Researcher: The target is a bacterial protein with an Activator of Hsp90 ATPase homologue 1/2-like C-terminal domain, and the site spans loops, strands and a helix. The binder is a nanobody, numbered sequentially.

Target: MQNSIEIHALVASDTKKVWDYYTNPIHITKWNFADPSWHCPSAKVNLTKGGTYLARMEAKDGSFGFDFEAIFDEIKEFQFFSYTMTDQRKVTVTFLDNQSNTEVIVKFEPENENPIEMQKDGWQSILNNFKQYVETHS

Starting binder: EVQLVESGGGQVETGGSLRLSCQASGSAFSAFAMAWFRQRPGKEREFVATIINIGGIKTYGSSVKGRFTISRDNAKSTVYLQMNSLKPEDTAVYYCYALKNGVESWGQGTQVTVSS

This is the structural model for those sequences.
């Protein structure tokens, strides 16, 4: 990934919990939105090479929405995974164990429609929401 | 504060094309979602098209899919709606919409009239 954007969060939780909360549909529906006016009403994850990652995103009033869809390319449990989105852009998510904390690093290929800083801010907002969710739920 | 100004509406024959523009000011152009909605005579406001800032995802209402295209020009802070193969049923006031930090912003609307 030569022209990728990198974002990160330091999550105050152990790596097994952080991995589970990131990949488990029960949890994904609780954090996978950047904006308070949106929610994620459903998700499906088949966490294996060639498996599907699907998350439905909707405005809370139900007026419109979209699907986030990707296919997993590579998975090393508790360490990293990568997936390819429907427009062929690759994402890699890495989990670095720091004993009582986990650093989550997301590296993604940008698209050409939005400015680079806007893409970075949007992806970082979701990751921050994930951090907050993990840290406030046992 | 977010301001959205629509333009490009007008009268066109069935089968014709129009391009609507929405110029955004302030932080609106960095919004999580920018979209077009429309209100047809006697109907509720309905979704037309959106572009999402986290991947350039574009989605369309079923009645316009394949005929309308949403796009953006970052240098001009402008979102477009290209409307092709227009039908009388597309007659409506078209509204630009932005969603930023949980706050919805609407433009004043631009009239599109498609004559038979």
């Amino acid at each position: 990934m030569q022209n990728s954007i990198e974002i990160h969060a330091l999550v105050a939780s152990d790596t097994k919990k952080v991995w589970d909360y990131y990949t488990n549909p029960i949890h994904i529906t609780k954090w996978n939105f950047a904006d308070p006016s949106w929610h994620c009403p459903s998700a499906k994850v088949n966490l294996t090479k060639g498996g599907t990652y699907l998350a439905r995103m909707e405005a809370k009033d139900g007026s419109f929405g979209f699907d986030f869809e990707a296919i997993f390319d590579e998975i090393k449990e508790f360490q990293f995974f990568s997936y390819t989105m429907t427009d062929q852009r690759k994402v890699t998510v890495t989990f670095l164990d720091n004993q009582s904390n986990t650093e989550v690093i997301v590296k993604f290929e940008p698209e050409n429609e939005n400015p680079i800083e806007m893409q970075k801010d949007g992806w970082q907002s979701i990751l921050n929401n994930f951090k907050q969710y993990v840290e406030t739920h046992s | 504060e977010v301001q959205l100004v629509e333009s490009g509406g007008g009268q066109v024959e069935t089968g014709g094309s129009l391009r609507l523009s929405c110029q955004a000011s302030g932080s609106a152009f960095s919004a999580f979602a920018m979209a077009w909605f429309r209100q047809r005579p006697g109907k509720e406001r309905e979704f037309v098209a959106t572009i999402i800032n986290i991947g350039g995802i574009k989605t369309y209402g079923s009645s316009v899919k394949g005929r309308f295209t949403i796009s953006r020009d970052n240098a001009k802070s402008t979102v477009y709606l290209q409307m092709n193969s227009l039908k009388p049923e597309d007659t409506a006031v078209y509204y630009c919409y932005a969603l930023k930090n949980g706050v919805e912003s609407w433009g004043q609307g631009t009239q599109v009239t498609v004559s038979s």

Modeller: All structures and changes in binding here are computed, not measured. Each variant is built on the incumbent, the best design so far, and compared with it.

Researcher: What would you anticipate from I54A+G102H?

Modeller: A predicted decline, with no reliable pose. In the incumbent, CDR2's Ile54 rests on the target's Gly122, Trp123 and Ile126, while the backbone of CDR3's Gly102 hydrogen-bonds to target Asp35 and Ser37. Either substitution could be responsible.

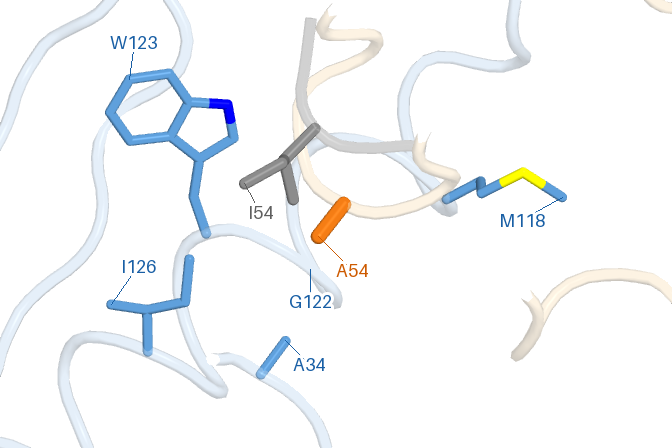
I54A near target Gly122, Trp123 and Ile126, with the old side chain gray, the new orange and target residues blue. In every panel, a dashed line is a polar contact in that particular model; a bond that most other predictions lack is treated as absent in the text.

Researcher: How does N53S+I57T compare in modelled binding?

Modeller: It is predicted to bind far more tightly and becomes the incumbent. These smaller CDR2 residues keep their partners, target Met118 and Phe66 respectively. Binder Ala33 and Ile54 gain contacts with target Phe64 and Phe66, while Thr59 and Leu99 each lose one. The loop may settle better, but neither substitution can be credited alone.

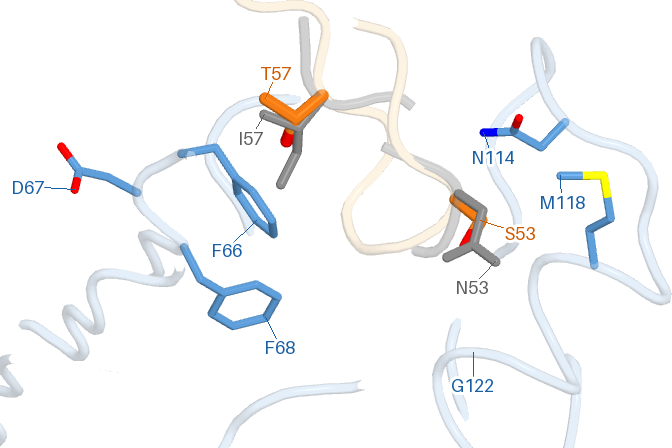
N53S+I57T near target Phe66, Asn114 and Met118.

Researcher: True or false: F32L weakens predicted binding.

Modeller: True, greatly, and the placement becomes uncertain. Phe32 in CDR1 lies against the target's Ala34, Asp35 and Trp38. Leucine is also hydrophobic, but probably cannot replace the ring's broad face.

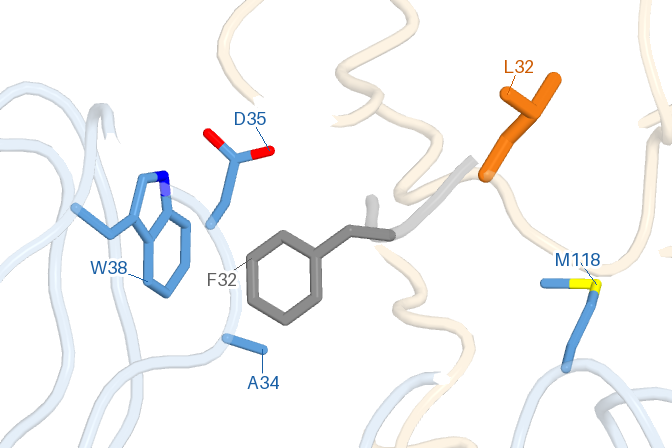
F32L superimposed near target Ala34, Asp35 and Trp38.

Researcher: Is it correct that L99H outperforms the incumbent?

Modeller: No, it is predicted to do far worse, without a dependable pose. CDR3's Leu99 contacts target Asp35 and Trp38, and a polar ring may fit poorly against that tryptophan.

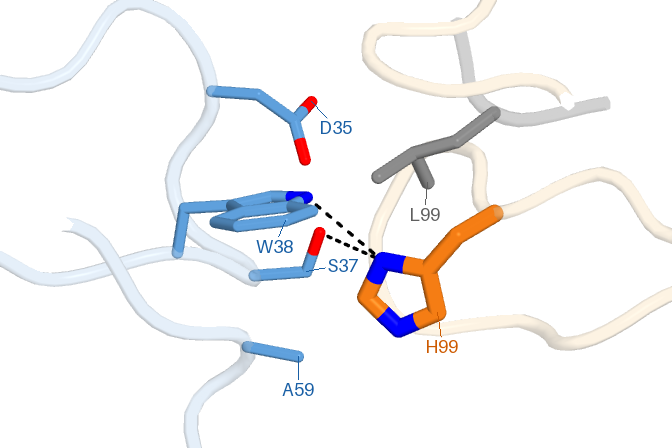
L99H near target Asp35, Ser37 and Trp38.

Researcher: Imagine S30G+I54T+Y97T. How would its affinity compare?

Modeller: Predicted affinity is much lower, and no convincing complex emerges. Binder Ser30 only grazes target Met118, but Ile54 sits in a hydrophobic patch and CDR3's Tyr97 covers target Phe64. Small polar replacements plausibly weaken both contacts.

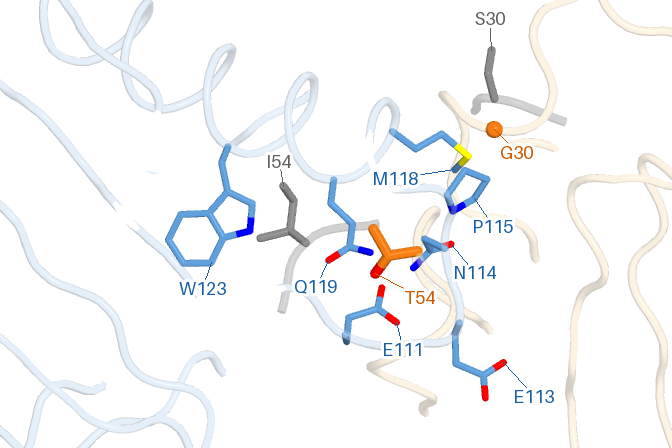
I54T and S30G superimposed near target Met118, Gln119 and Trp123.

Researcher: What would you expect from A35M+T50V+G55D?

Modeller: A large predicted decline, again with an unresolved pose. Binder Ala35 skims target Phe64, Thr50 presses against it, and Gly55's backbone hydrogen-bonds to target Arg89. Crowding or the added charge might be at fault.

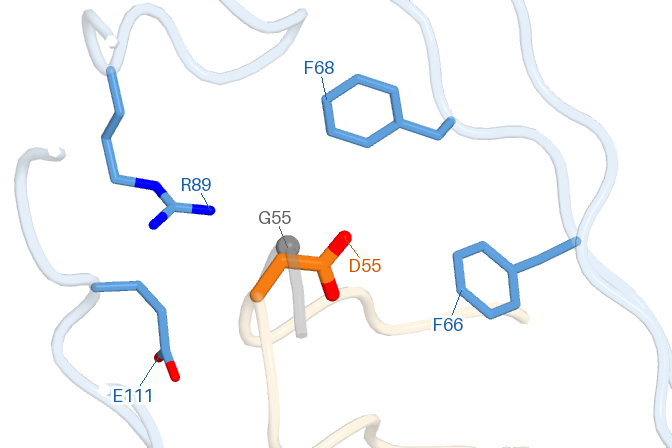
G55D near target Phe66, Phe68, Arg89 and Glu111.

Researcher: Describe how T57P binds relative to the incumbent.

Modeller: More tightly in the prediction, so it is carried forward. Proline keeps the contact with target Phe66. Binder Ile54, Thr59 and Arg72 gain hydrogen bonds to target Trp123, Gly65 and Glu113 respectively, though Gly55 loses its bond to Arg89. Proline restricts the backbone, which may hold CDR2 in a favorable shape.

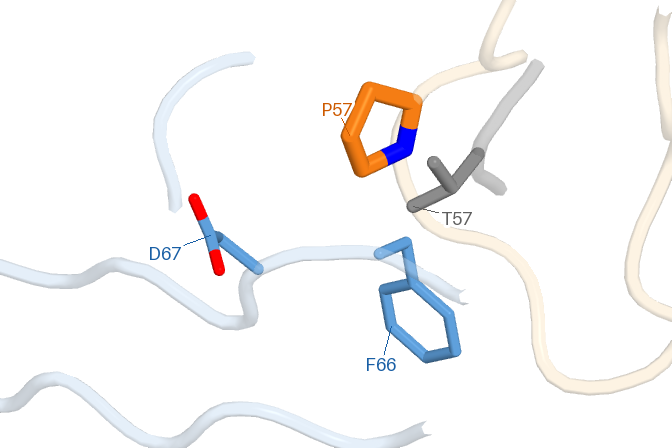
T57P beside target Phe66 and Asp67.

Researcher: True or false: T50G+G55M makes a weaker binder.

Modeller: False; predicted binding barely shifts, and the incumbent stays. Where binder Gly55 made only glancing contacts, methionine reaches the target's Met57, Phe66, Phe68 and Trp123. But binder position 50 loses its hold on target Phe64, so a gain and a loss may cancel.

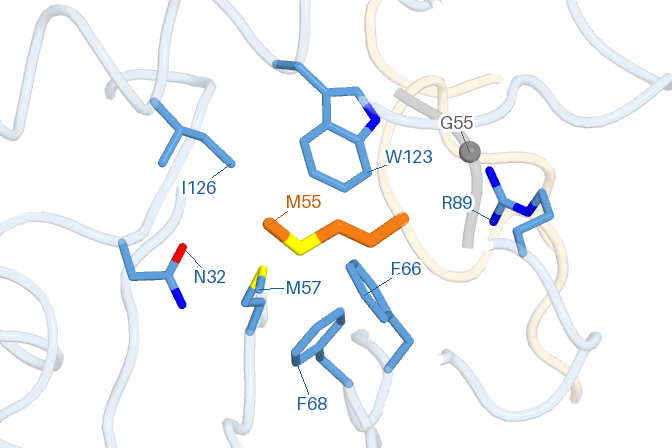
G55M superimposed among target Met57, Phe66, Phe68 and Trp123.

Researcher: Would it be correct to say S30T+G55D+Y97K beats the incumbent?

Modeller: No, its computed binding is far weaker. Binder Asp55 forms a salt bridge with target Arg89, but also puts charge against Phe68. Binder Thr30 scarcely reaches target Met118, and Lys97 gives up Phe64, as do Ala33 and Phe37. The salt bridge apparently cannot repay the lost packing.

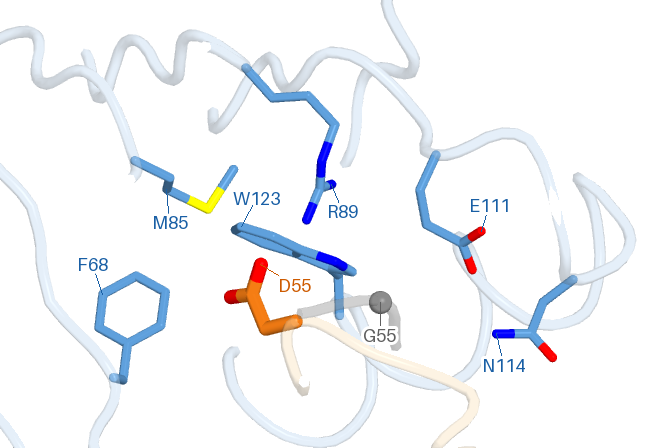
G55D near target Phe68, Arg89 and Trp123.

Researcher: Suppose the only differences are F29R+A33L+N101G. What happens to affinity?

Modeller: It is predicted to fall sharply. Binder Leu33 adds target Trp38 to its Phe64 contact, Gly101 keeps the backbone bond to target Asp35, and position 29 remains peripheral. Binder Ser30 and Thr59 lose contacts with target Met118 and Gly65, but that hardly explains so large a drop.

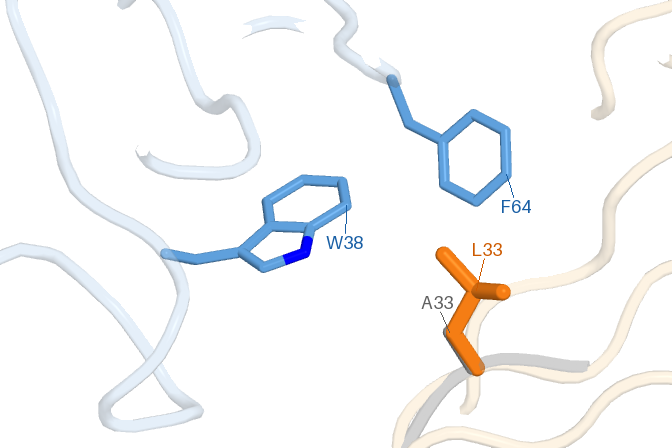
A33L beside target Trp38 and Phe64.

Researcher: What outcome would you anticipate for I54V?

Modeller: A steep predicted decline, with no trustworthy pose. Binder Ile54 contacts the target's Phe66, Gly122 and Trp123. Valine is one carbon smaller and may leave this patch underfilled in the present loop.

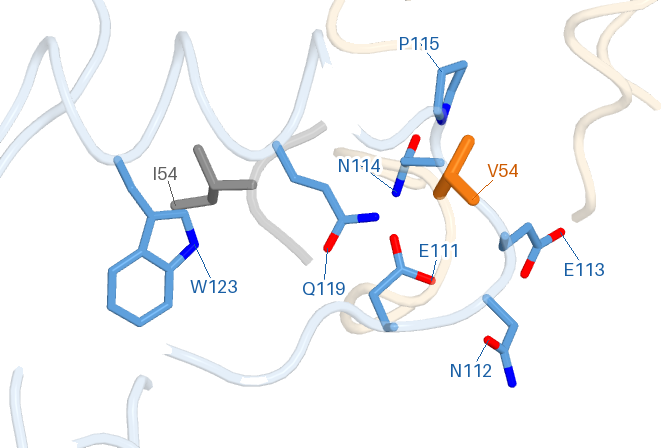
I54V superimposed near target Asn114, Gln119 and Trp123.

Researcher: How does S30N bind by comparison?

Modeller: About the same in the model, so it is not adopted. This CDR1 residue eases away from target Met118, and binder Arg72 loses packing on target Asn114. Both losses seem tolerable.

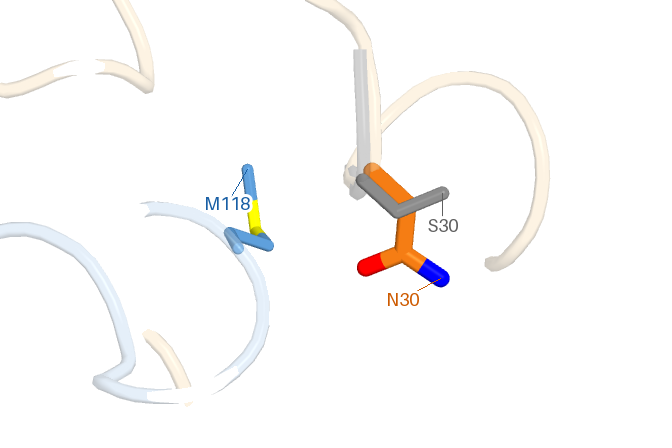
S30N beside target Met118.

Researcher: True or false: F32V reduces predicted binding.

Modeller: True, by a wide margin. Valine keeps target Asp35 but loses Ala34 and Trp38. As with leucine, a smaller aliphatic side chain seems a poor substitute for the ring.

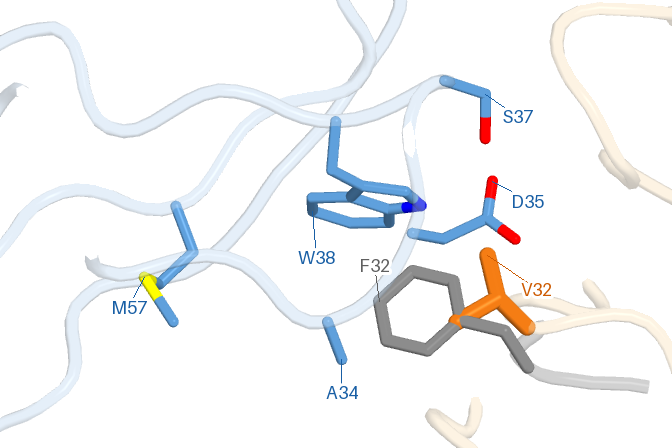
F32V near target Ala34, Asp35 and Trp38.

Researcher: Is it correct that F29I improves on the incumbent?

Modeller: No, it is predicted to bind far more weakly. Both side chains merely brush target Met118, and neighboring binder Ser30 loses its contact there. That explains little; Phe29 may instead support CDR1's shape.

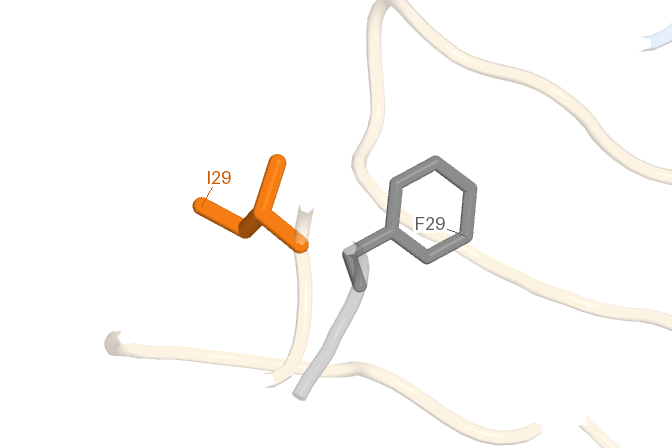
F29I, with no target residue close enough to draw.

Researcher: Imagine S53N+G56L+L99S. How would affinity compare?

Modeller: Much lower by prediction, with the binding mode left unclear. Binder Ser53 contacts target Met118, Gly56 just reaches Arg89, and Leu99 lies against Asp35 and Trp38. Bulk in CDR2 or lost packing on the tryptophan could each contribute.

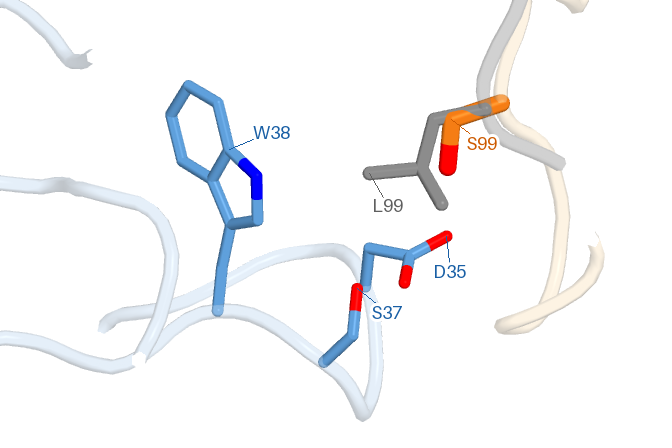
L99S superimposed near target Asp35, Ser37 and Trp38.

Researcher: What would you expect from S30N+I54V+G55Y?

Modeller: A predicted improvement, making it the incumbent. Unlike glycine, binder Tyr55 nestles among the target's Met57, Phe66, Phe68, Trp123 and Ile126, and hydrogen-bonds to Asn32 and, through its backbone, Arg89. Binder Val54 contacts target Ala34, Gly122, Trp123 and Ile126, while Asn30 stays marginal. Since S30N alone is neutral and I54V alone is harmful in the predictions, tyrosine probably drives the gain, perhaps filling space beside the smaller valine. It is never tested alone, however.

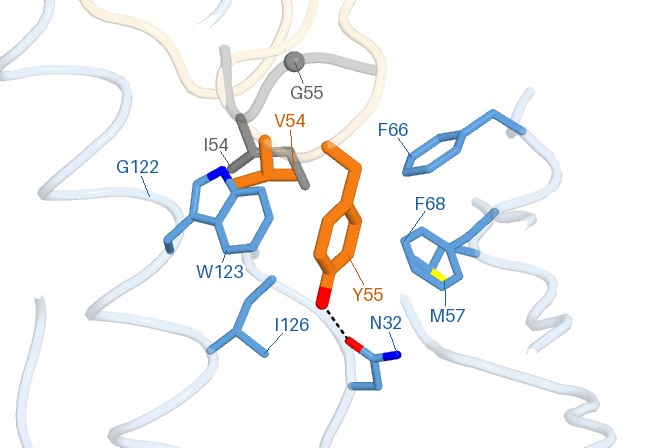
G55Y and I54V among target Asn32, Met57, Phe66, Phe68, Trp123 and Ile126.

Researcher: Which design is best overall?

Modeller: That one, carrying S30N+N53S+I54V+G55Y+I57P relative to the start. Its predicted binding is far better than the starting binder's, and its modelled interface is confident.

Final binder: EVQLVESGGGQVETGGSLRLSCQASGSAFNAFAMAWFRQRPGKEREFVATIISVYGPKTYGSSVKGRFTISRDNAKSTVYLQMNSLKPEDTAVYYCYALKNGVESWGQGTQVTVSS

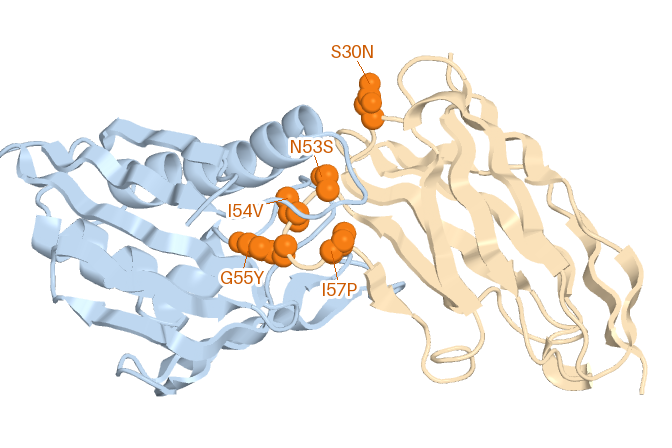
The final complex, with the target pale blue, the binder pale orange and side chains that differ from the start as orange spheres.

Researcher: What does this target want from a binder?

Modeller: The predictions favor hydrophobic cover in three places. The target's Trp38 region suits an aromatic ring at binder position 32 and leucine at 99. Target Phe64 is enclosed by binder Ala33, Phe37, Phe47, Thr50 and Tyr97. The pocket around target Phe66, Phe68 and Trp123 suits tyrosine at binder position 55, next to a branched hydrophobic residue at 54.

They also favor proline at binder position 57 and keeping Phe29, possibly for loop shape, while Ser53 arrives in a favorable pair. Binder Lys58, Arg72 and Asn74 supply polar contacts around target Glu113 and Asn114, though none is varied.

The predictions argue against shrinking binder Phe32, making Leu99 polar, or trimming Ile54 without filling the adjacent pocket. Variants with aspartate at 55 or without Tyr97 also fare poorly, although those substitutions appear only in combinations.